Side-chain substitutions in a minibinder against a fungal oxidoreductase domain

A binder at this site has to meet two kinds of chemistry at once: a loop rich in charged residues, and a neighboring helical surface where nonpolar side chains lie among serines and carboxylates. The target is a Gfo/Idh/MocA-like oxidoreductase C-terminal domain-containing protein from Pleosporomycetidae, and the sequence used may be one domain of it. All structures and binding outcomes here are computational estimates, and none has been measured.

Target sequence: MHHQLSVLVEGPGLTPTARSHWSFLLSTPPHHLGLLLNVVVLDHATLTYGFEARSGHPVTTTSSEGRVVIADIPANRYREVVEVVSREAAPRDGVDRCQDWILSALISLEAEELVPAGTAALVSEMVGETAASVAARPGERWIPSGPG

Starting minibinder, 86 residues: SMTTLEQLEEVLERLEQRFANFQSAMQEFREEAENGGDPEQVARNAQQYVAYFNKQVRRDRLELLRLRQQWKEENGVDFVDEHLPQ

The starting binder engages the target mainly through helix 2. Binder Q47, A51 and N54 face the target loop around D93, while binder R58 reaches target D96 and the helix bearing L103 and S104. Further along, binder R61, L62 and L65 gather around target I107. Each mutant is made from, and compared with, the best design so far, called the working design.

L65F is predicted to leave the design a far weaker binder. The leucine on helix 2 rests against target I107, E110 and A111, whereas the phenylalanine mutant cannot be placed reliably on the target. A rigid aromatic ring may be too bulky for this space. Leucine is retained.

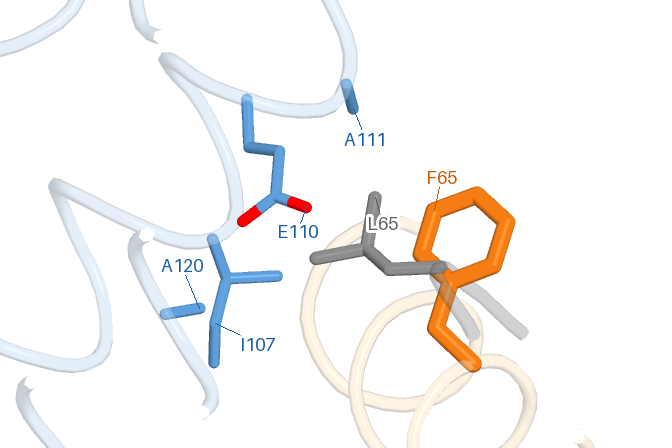
L65F, with the old side chain in gray, the new one in orange, and target I107, E110, A111 and A120 in blue. In every panel, a dashed line is a polar contact in that particular model; the text goes by what most predictions agree on, which may be fewer bonds.

The predicted outcome of V50M for engagement of the target is an improvement. Valine on helix 2 only grazes target D93, but methionine lies against it, and binder Q47 gains a hydrogen bond to the backbone of target R92. The longer, flexible side chain probably reaches the loop more comfortably. V50M enters the working design.

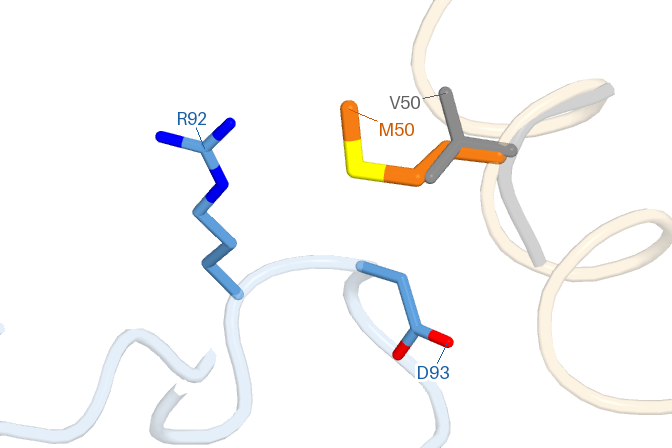
V50M beside target R92 and D93.

M50K+L65N appears to impair modelled binding severely. M50 had contacted target D93 and L65 the patch of target I107, E110 and A111, but no dependable bound arrangement emerges for the mutant. Both substitutions replace nonpolar side chains with polar or charged ones, and their effects cannot be separated. Neither is kept.

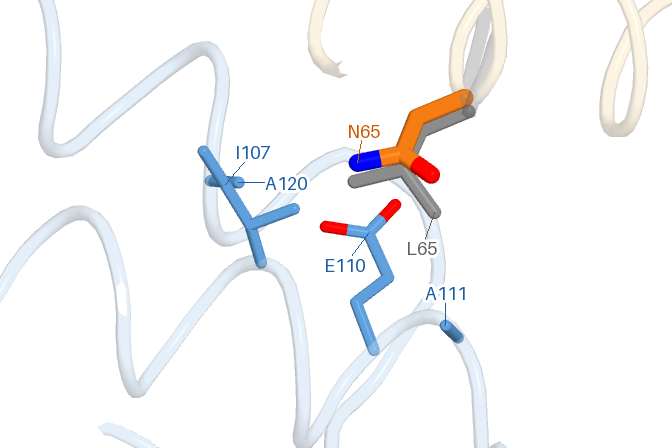
L65N, with the mutant laid onto the earlier design's pose, near target I107, E110, A111 and A120.

V80T is expected to leave the design about as good a binder as before. This position lies in a binder loop, and neither valine nor the similarly shaped threonine makes lasting contact with the target, so the added hydroxyl has no evident partner there. Valine stays.

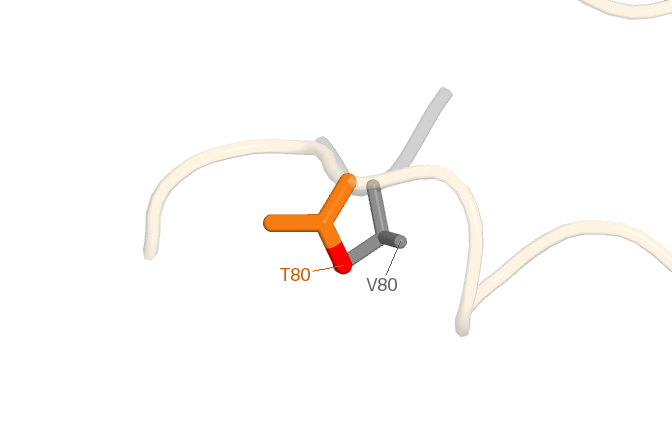
V80T, with no target residue close enough to be drawn.

For R58W+R61L, the computed outcome is a large loss of engagement. On helix 2, R58 had formed a salt bridge with target D96, a hydrogen bond to S104 and a contact with L103, while binder R61 lay against target I107 and hydrogen-bonded to S108. Neither replacement holds a consistent contact, and the binder sits differently. The arginines' polar interactions may help set the position of the helix, though this pair does not show which matters more. Both arginines are retained.

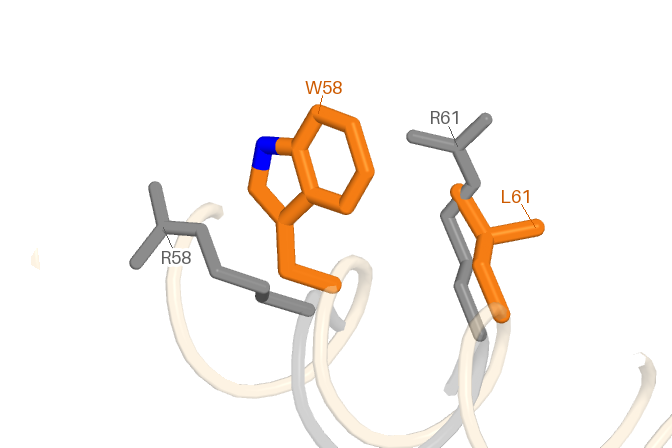
R58W+R61L, with the old binder laid onto the new pose and no target residue close enough to be drawn.

F19E appears to improve predicted binding to the target. The position is on helix 1, where neither phenylalanine nor glutamate is in regular contact with the target, so the contacts do not explain the gain. F19E joins V50M in the working design.

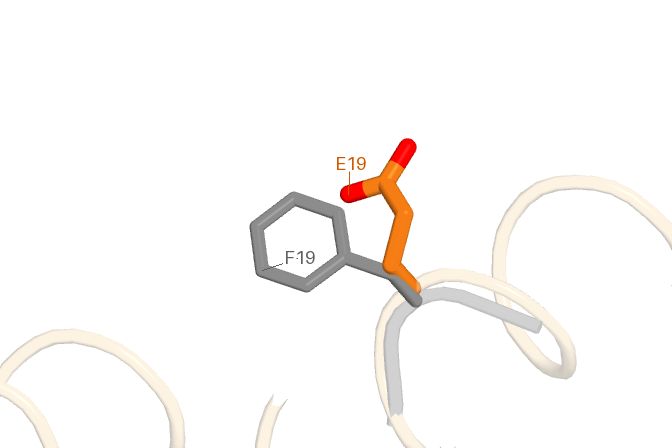
F19E, with no target residue near enough to show.

N54F+R61P leaves the design a far weaker binder in the prediction. Binder N54 had hydrogen-bonded to target D93, and binder R61 had engaged target I107 and S108; the mutant has no well-defined placement. Phenylalanine cannot supply the asparagine's hydrogen bond, and proline both removes the arginine side chain and tends to disrupt a helix. Either could be responsible, and both are discarded.

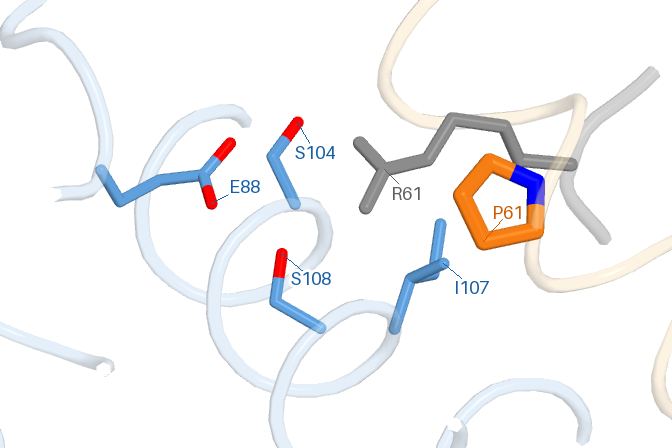
R61P, with the mutant laid onto the earlier design's pose, near target E88, S104, I107 and S108.

The outcome of L65V for modelled engagement is a loss. Valine still meets target E110 and A111 but no longer reaches I107. Polar contacts appear elsewhere, including salt bridges from binder R58 to target D100 and from binder K72 to target E113, yet they do not compensate. Nonpolar character alone seems insufficient here without the reach and shape of leucine, which stays.

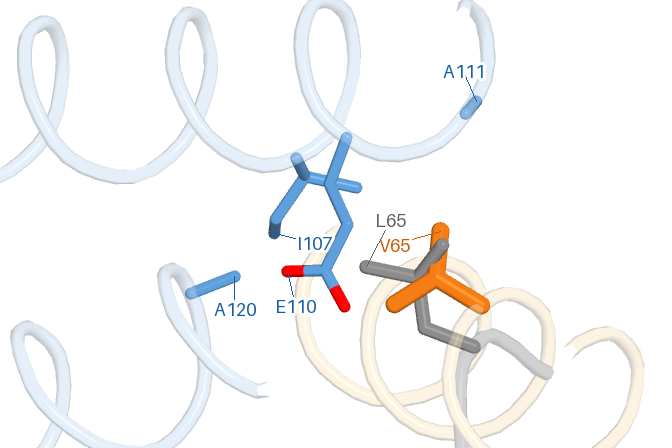
L65V among target I107, E110, A111 and A120.

N54D appears to impair computed binding greatly. The neutral amide had hydrogen-bonded to target D93. Aspartate forms a salt bridge with target R92, but also brings a negative charge close to target D93 and D96. Repulsion and the missing hydrogen bond donor plausibly outweigh the new pairing, even though side-chain size hardly changes. N54 is retained.

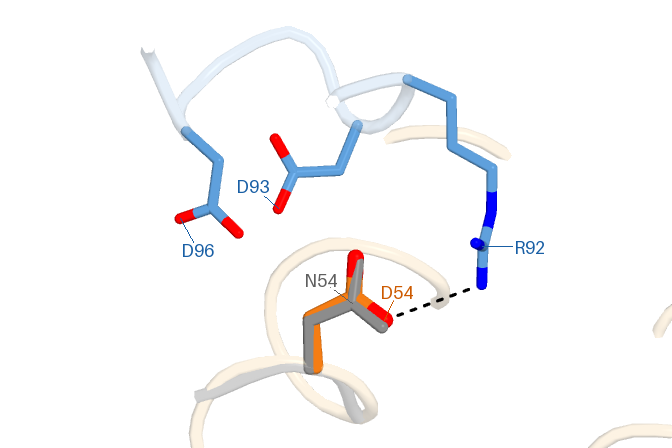
N54D beside target R92, D93 and D96.

Q69G is predicted to leave an about equally good binder. The glutamine on helix 2 only brushes target A117, and glycine gives up that contact, which suggests that it contributes little. The working design keeps Q69.

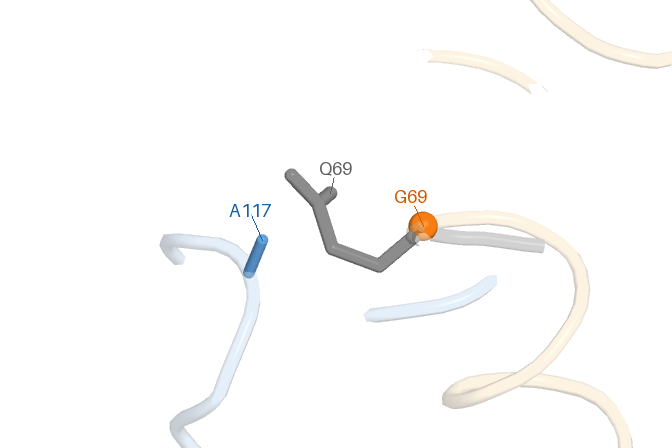
Q69G near target A117.

With A43L+D78S, the expected outcome for engagement is an improvement. On helix 2, leucine makes light contact with target T46, where alanine made none that lasted. In the binder loop, D78 had placed a negative charge near target E113, and serine hydrogen-bonds to that glutamate instead. Exchanging repulsion for a hydrogen bond is a reasonable explanation, but neither substitution is tested alone. Both are carried forward.

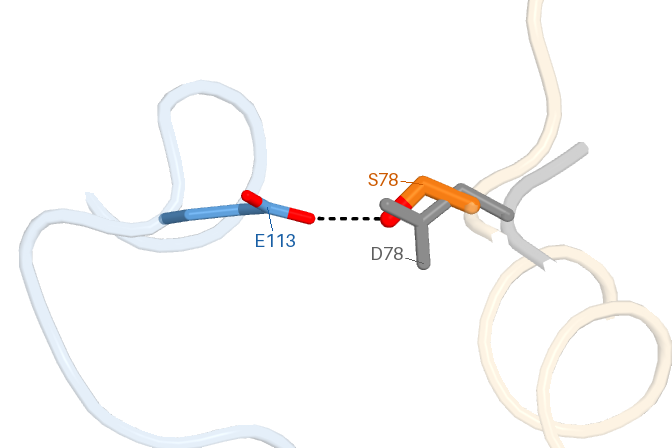
D78S beside target E113.

M50F appears to impair binding in the model. Methionine had rested on target D93, and phenylalanine touches both R92 and D93. The wider contact does not itself explain the loss, although a flexible chain may fit this polar loop better than a rigid ring. Methionine stays.

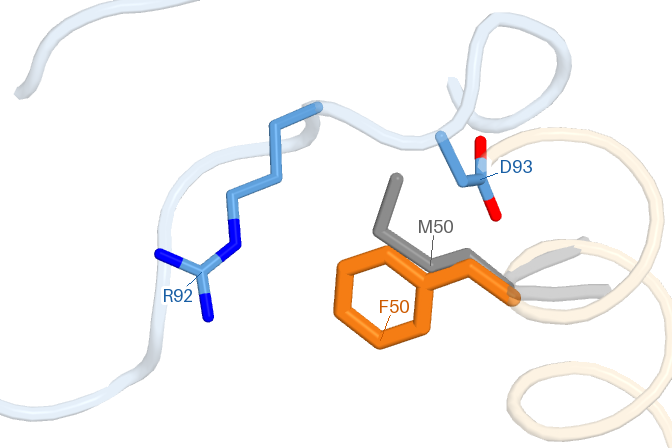
M50F against target R92 and D93.

N54R leaves the design a weaker predicted binder. Arginine trades the hydrogen bond to target D93 for salt bridges with target E88 and D96. Its charge complements the acidic surroundings, so the result suggests that the short amide's fit to D93 is worth more than these ion pairs, which may be costly to desolvate. The substitution is not kept.

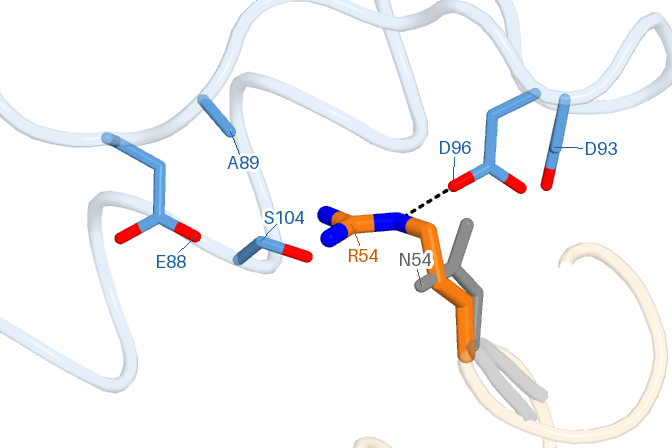
N54R with target E88, A89, D93, D96 and S104.

The computed outcome of L65Q for engagement is a large loss. Leucine had covered target I107, E110 and A111, and with glutamine the binder's position on the target becomes uncertain. Glutamine has enough length, but its polar amide is probably a poor partner for this largely nonpolar patch. The working design is unchanged.

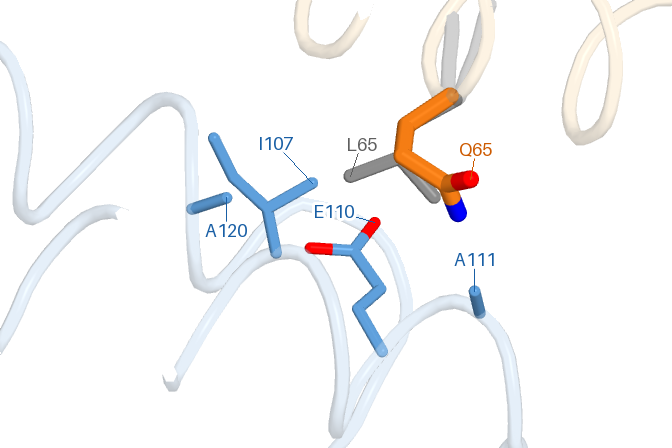
L65Q near target I107, E110, A111 and A120.

L64F appears to have essentially no effect on predicted binding. Although next to L65 on helix 2, this position makes no persistent target contact with either side chain. Elsewhere, binder M50 gains contact with target R92, binder R68 hydrogen-bonds to the backbone of target E110, and binder K72 pairs with target E113, all without a clear net benefit. L64 is retained.

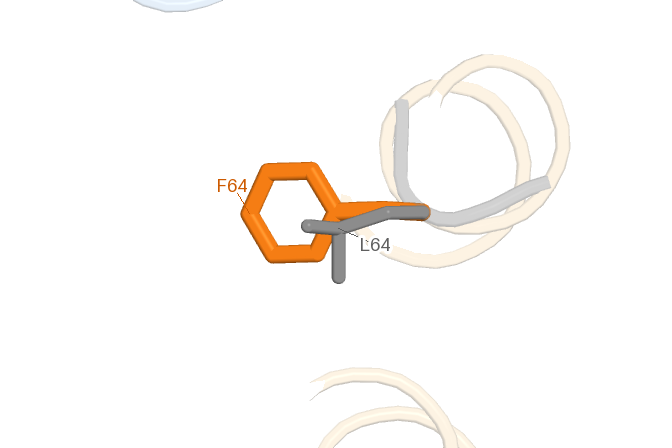
L64F, with no target residue close enough to appear.

N54L+L65V is expected to leave a far weaker binder. Leucine at 54 touches target D93 without hydrogen-bonding to it, and valine at 65 again falls short of target I107. Binder Q47 also loses its hydrogen bonds to the backbone of target T46 and R92 and its contact with D93, while binder R58 gains contacts with target D100, S104 and I107. The loss exceeds that from L65V alone, hinting at a cost from N54L, although that comparison involves an earlier working design. Neither is adopted.

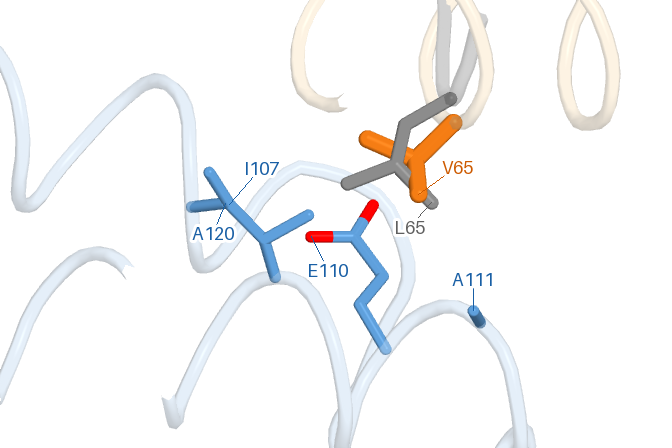
L65V from the double mutant, with target I107, E110, A111 and A120.

The modelled outcome of N54D, now in a working design that carries A43L+D78S, is again a large loss. Aspartate touches target D93 and pairs with R92, but it lacks the asparagine's hydrogen bond and sits near the like charges of target D93 and D96. The recurrence supports a local chemical mismatch. Asparagine stays.

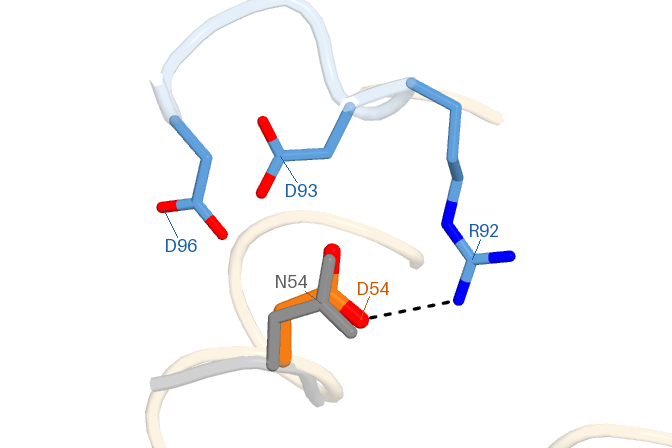
N54D with target R92, D93 and D96.

R58W appears to impair predicted binding severely. Tryptophan preserves the contact with target L103 but loses the salt bridge to D96 and the hydrogen bond to S104. With binder R61 still present, this substitution is sufficient for a large loss on its own, probably because the ring cannot reproduce the arginine's polar interactions. R58 is retained.

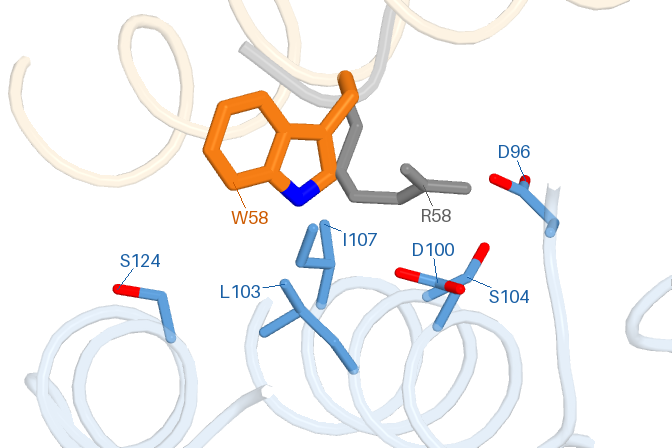
R58W among target D96, D100, L103, S104, I107 and S124.

The best design overall carries F19E+A43L+V50M+D78S. It is predicted to bind far better than the starting design, and its interface is modelled with confidence.

Final sequence: SMTTLEQLEEVLERLEQREANFQSAMQEFREEAENGGDPEQVLRNAQQYMAYFNKQVRRDRLELLRLRQQWKEENGVSFVDEHLPQ

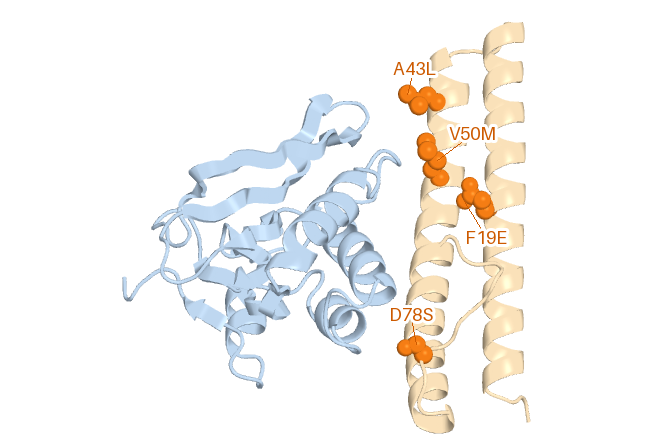
The final complex, with the target in pale blue, the binder in pale orange, and the side chains that differ from the start as orange spheres.

The predictions favor a binder helix that offers specific polar partners to the target's acidic loop and fitted nonpolar side chains to the surface around target I107. The clearest preferences are for a short neutral amide at binder position 54 to hydrogen-bond with target D93, arginine at 58 to link target D96 and S104, and leucine at 65 to span target I107, E110 and A111. At binder position 50, flexible methionine is preferred to valine or phenylalanine. Binder Q47, A51, R61 and L62 also line the interface, but none is tested individually. Binder L43 and S78 are favored as a pair, with the serine offering a hydroxyl to target E113, and binder E19 helps for reasons the contacts do not reveal. The substitutions tried at binder positions 64, 69 and 80 make little difference.

The predictions argue against an aromatic, shorter or polar side chain at binder position 65, tryptophan at 58, and either charge at 54, especially a negative one beside target D93 and D96. On this surface, additional salt bridges are not predicted to make up for losing a well-placed hydrogen bond or the leucine's reach to target I107.